# Exploring side-chain replacements at a nanobody interface

The target was a galactosyltransferase C-terminal domain-containing protein from Endopterygota.

Target sequence: MHDVDLLPLNDNLRYEFPENGPLHISGPEYHPKYHYAAFIGGILLLRMEHFEQLNGMSNRYWGWGLEDDEFYVRIKEAGLEVSRPKNITTGTNNTFLHVHDRVHRRRDTTKCFNQREITRKRDRETGLSTLKYAIHSRRELTVDGVPVTVLNVDLFCDKQKTPWCECETKSENVSEKIPKKKWPPVKL

Starting nanobody, numbered sequentially like the target: EVQLVESGGGLVQPGGSLRLSCAASGYTRSIFFTGWYRQAPGKGREFVAAILVGGLTFYADSVKGRFTISRDNSKNTVYLQMNSLRAEDTAVYYCAALLFDDLSDFYWGQGTQVTVSS

All structures and binding effects described here came from computational predictions rather than measurements.

## Variant 1: D101S

Asp101, in the binder's CDR3 loop, had no consistent contact with the target. Replacing it with serine was expected to reduce affinity greatly, and the starting design was kept. The variant could not be placed reliably on the target. Direct contacts did not explain this, though the aspartate may have supported the loop's shape or supplied useful negative charge.

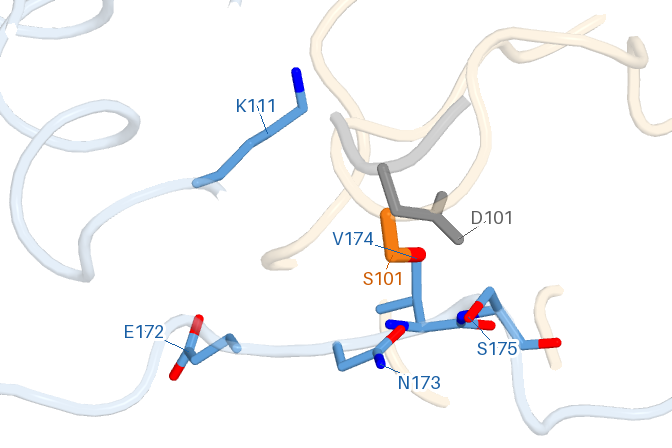
D101S laid onto the earlier design's pose, with the old side chain gray, the new one orange, and target residues including Lys111, Glu172 and Asn173 blue. Only one of the repeated predictions is pictured each time, with dashes for its possible hydrogen bonds; the text follows the consensus of the predictions, so the two can differ.

## Variant 2: L103M

Leu103 in CDR3 rested against the target's Tyr34 and Tyr36. Methionine here was expected to enhance affinity, making this the best design so far. It kept the contact with target Tyr36 and traded Tyr34 for Leu66. Its longer, unbranched chain probably fitted this hydrophobic patch more easily.

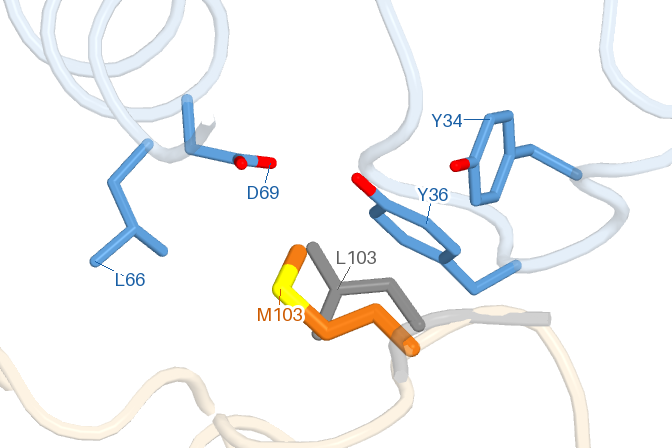
L103M beside target Tyr34, Tyr36, Leu66 and Asp69.

## Variant 3: D105Y

CDR3's Asp105 lay against target Lys180 and formed a salt bridge with target Lys182. Tyrosine was expected to reduce affinity sharply and was not kept. It found no lasting partner, and the binder moved, losing contacts with target Thr119 and Arg120. The salt bridge may have helped hold this design in position.

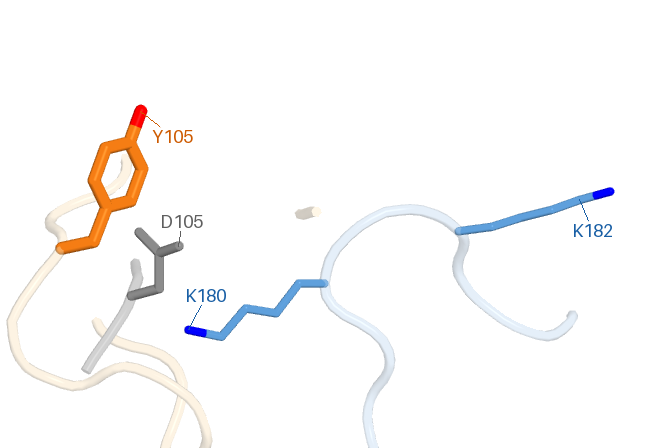
D105Y with target Lys180 and Lys182.

## Variant 4: R29G

Arg29 in CDR1 made a backbone hydrogen bond to target Arg120, with the two positive charges close together. A large reduction in affinity was expected with glycine, so arginine stayed. No convincing bound arrangement emerged. Glycine removed the charge repulsion but may have left the loop too flexible.

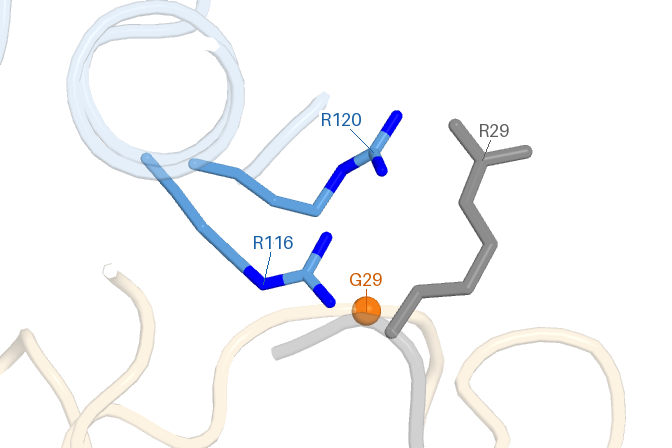
R29G near target Arg116 and Arg120.

## Variant 5: F32L/D105N

Phe32 in CDR1 touched the target's Tyr36, Leu66, Asp69 and Thr119, while binder Asp105 engaged target Lys180 and Lys182. Together, these replacements were expected to reduce affinity greatly, and both were dropped.

Leu32 reached only target Leu66, and Asn105 had no regular partner. The binder also shifted, breaking a salt bridge that its Asp101 made with target Arg116 in the L103M design. The lost ring, the lost charge or both could have been responsible.

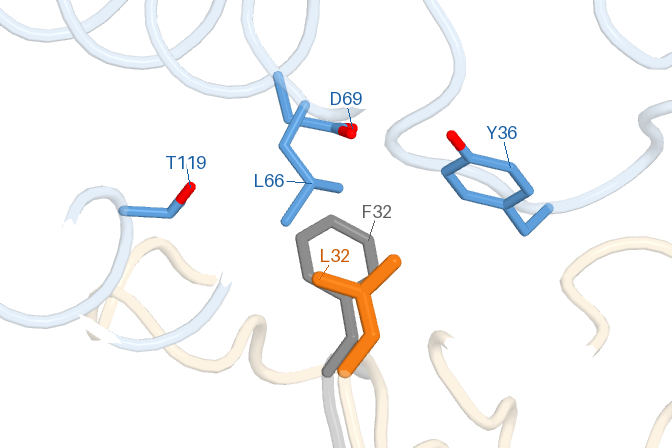
F32L among target Tyr36, Leu66, Asp69 and Thr119.

## Variant 6: D105E

This replacement lengthened binder Asp105, the partner of target Lys180 and Lys182, while preserving its charge. It was expected to reduce affinity, though less severely than tyrosine, and was set aside. Glutamate held neither lysine, and the binder slipped out of contacts with target Thr119 and Arg120. Side-chain length apparently mattered in this arrangement.

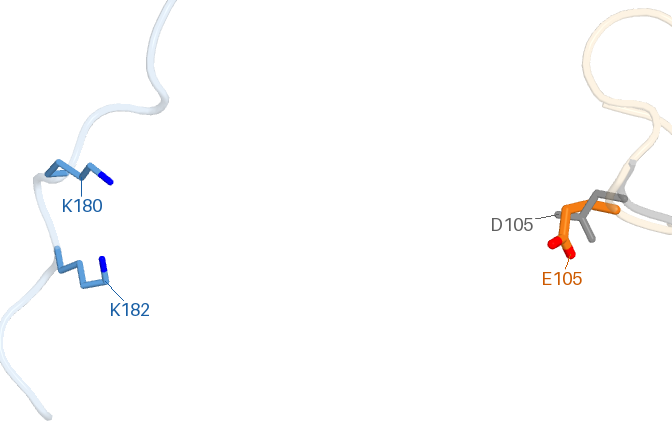
D105E with target Lys180 and Lys182.

## Variant 7: L56F

Leu56 in CDR2 sat against Val73 and Lys76 on a target helix. With phenylalanine, affinity was expected to fall steeply, leaving L103M the best design so far. The ring kept both contacts and added target Glu77, while binder Phe32 lost touch with target Thr119. These modest changes did not readily explain so large an effect.

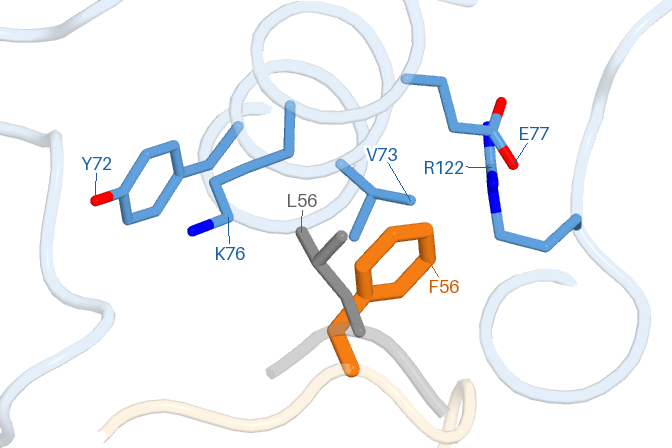
L56F alongside target Val73, Lys76 and Glu77.

## Variant 8: F58Q

CDR2's Phe58 nestled against target Ala38, Tyr72 and Lys76. Swapping it for glutamine was expected to reduce affinity greatly, so the ring was retained. Gln58 formed hydrogen bonds to target Tyr72 and the backbone of target Ala37 and Ala38. These probably could not repay the lost aromatic packing and the cost of taking a polar group out of water.

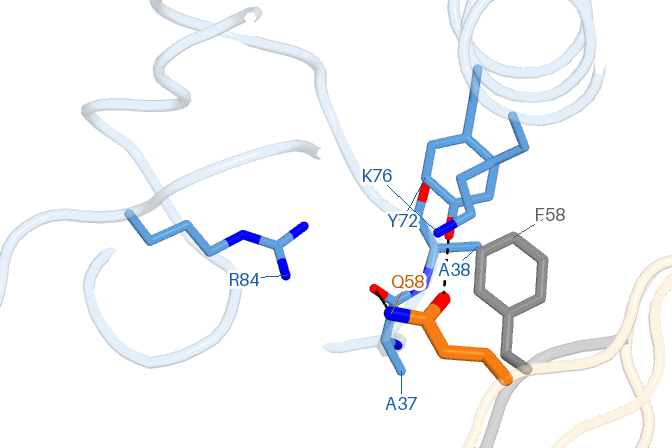
F58Q with target Ala37, Ala38, Tyr72 and Lys76.

## Variant 9: F100L

Phe100 in CDR3 contacted the target's Leu66, Arg116 and Thr119. Leucine was expected to reduce affinity substantially and went no further. The prediction gave no dependable placement for the binder. Perhaps the smaller side chain could not bridge the target loop and helix that the ring had spanned.

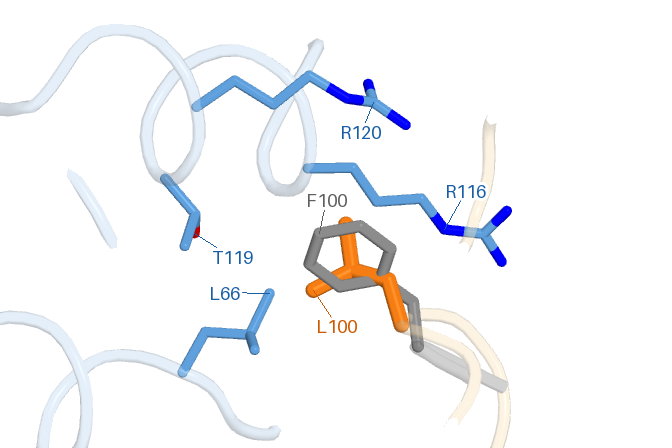
F100L laid onto the earlier design's pose, near target Leu66, Arg116, Thr119 and Arg120.

## Variant 10: R29E/L56F

Binder Arg29 had its backbone hydrogen bond to the like-charged target Arg120, and binder Leu56 touched target Val73 and Lys76. Replacing both was expected to enhance affinity, and the pair joined L103M in the best design so far.

The binder settled into a different position, where its Glu29 and Ile31 made backbone hydrogen bonds to target Arg116. Phe56 met target Val73, Lys76, Glu77 and Arg122. Because L56F alone had fared poorly, R29E made the difference in this pairing, plausibly by offering negative charge to the target's arginines without glycine's flexibility. R29E was never tried alone, so whether Phe56 also helped remained unknown.

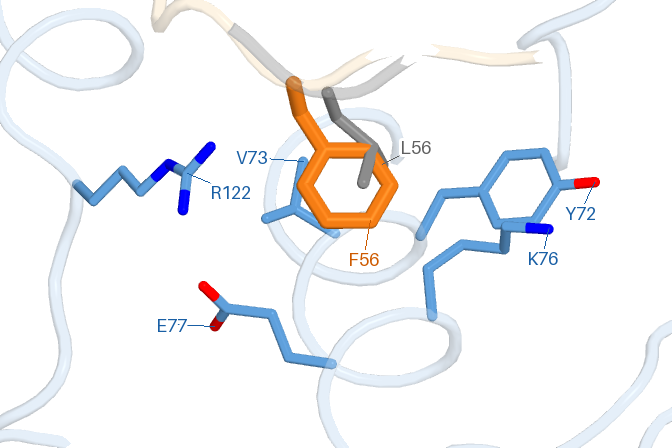
L56F with target Val73, Lys76, Glu77 and Arg122.

## Variant 11: S104T

Ser104 in CDR3 leaned on target Lys33 and Tyr34. Threonine was expected to leave affinity essentially unchanged, and serine stayed. The new residue touched the same neighbours, with some contacts exchanged elsewhere, suggesting room for an extra methyl group but little use for it.

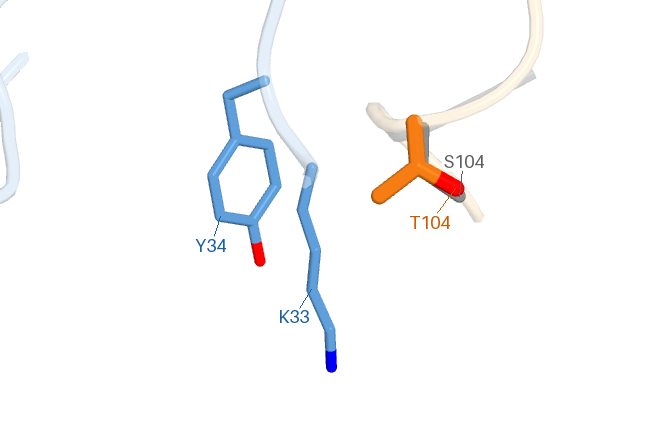
S104T beside target Lys33 and Tyr34, with the old binder laid onto the new pose.

## Variant 12: F106Y

CDR3's Phe106 lay against target His35 and Tyr36. Adding a hydroxyl to make tyrosine was expected to reduce affinity sharply, and the replacement was discarded. Tyr106 still touched target Tyr36 and gained a hydrogen bond to its backbone, but lost target His35. Accommodating the hydroxyl may have displaced the ring.

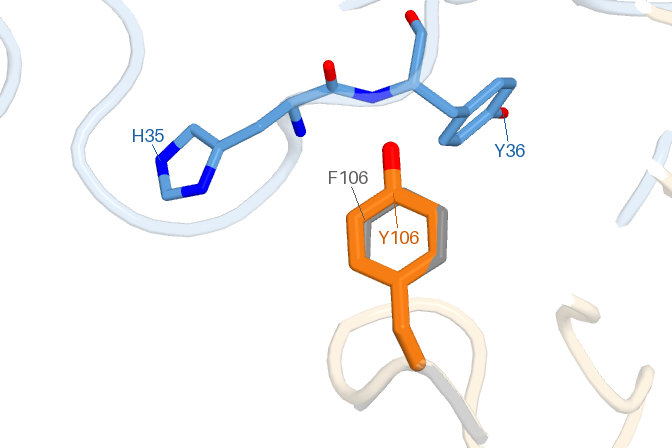
F106Y beside target His35 and Tyr36, with the old binder laid onto the new pose.

## Variant 13: D105Y

In the best design so far, binder Asp105 no longer had a consistent target partner. Tyrosine was expected to enhance affinity and was carried forward. It lay along target Lys180 and Lys181 and hydrogen-bonded to the latter's backbone.

The same replacement had fared badly in variant 3. The repositioning that came with R29E/L56F probably left no salt bridge to sacrifice and brought the lysines' hydrocarbon stems within the ring's reach.

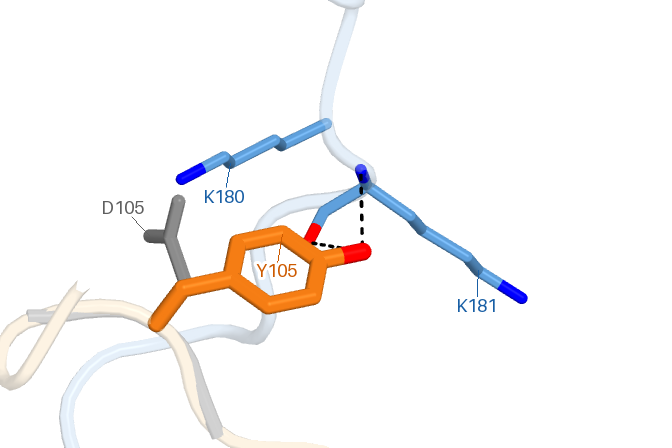
D105Y near target Lys180 and Lys181, with the old binder laid onto the new pose.

## Variant 14: S30N

Ser30 in CDR1 only grazed target Arg116. Little change in affinity was expected from asparagine, which was not adopted. Asn30 formed a hydrogen bond to that arginine as the binder shifted, but the bond may merely have replaced similar ones to water.

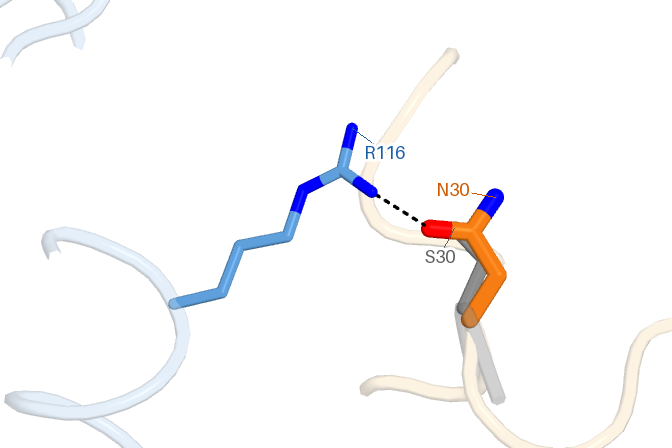
S30N near target Arg116, with the old binder laid onto the new pose.

## Variant 15: Y105R

Binder Tyr105 touched target Lys180 and Lys181 and bonded to the Lys181 backbone. Arginine was expected to reduce affinity greatly, so tyrosine remained. Arg105 made no persistent contact, and the binder moved, separating its Phe33 from target Ala38. Loss of the ring and repulsion from the lysines were both plausible causes.

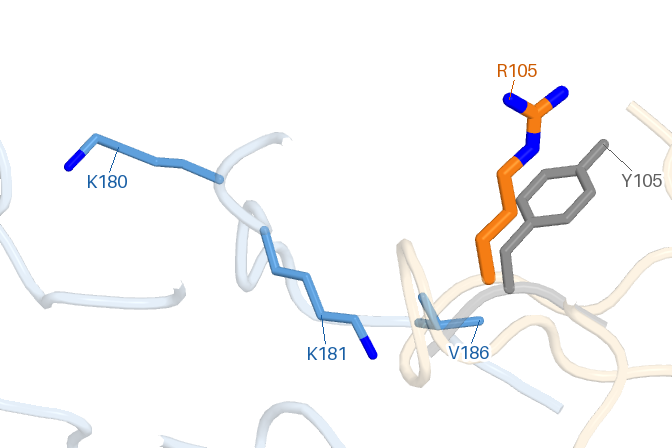
Y105R with target Lys180, Lys181 and Val186.

## The final design: R29E/L56F/L103M/D105Y

Variant 13 was the best overall. Together, its replacements were expected to enhance affinity greatly over the starting nanobody, and its interface was predicted with confidence.

Final sequence: EVQLVESGGGLVQPGGSLRLSCAASGYTESIFFTGWYRQAPGKGREFVAAILVGGFTFYADSVKGRFTISRDNSKNTVYLQMNSLRAEDTAVYYCAALLFDDMSYFYWGQGTQVTVSS

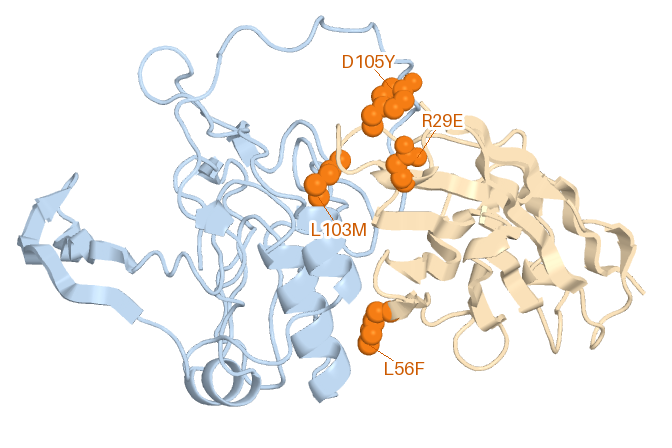
The whole final complex, with the target pale blue, the binder pale orange and the side chains that differ from the start as orange spheres.

## What this target wants from a binder

The predictions favored a hydrophobic, largely aromatic centre around target Tyr36 and Leu66, supplied by the binder's Phe32, Phe33, Leu98, Phe100, Phe106 and a flexible Met103. Beside it, binder Phe56 and Phe58 covered the target helix around Lys76, while framework Trp108 met target Trp183 and Val186.

At the positively charged edges, they favored binder Glu29 near target Arg116, in combination with Phe56. Binder position 105 depended on context: aspartate suited it while a salt bridge to target Lys182 was available, and tyrosine once the binder had moved. Binder positions 30 and 104 accepted small polar replacements without benefit.

The predictions argued against shrinking the binder's Phe100, making Phe58 or Phe106 more polar, or placing glycine at 29, serine at 101 or arginine at 105. A new hydrogen bond was no guarantee of higher predicted affinity, especially when it came at the expense of aromatic packing.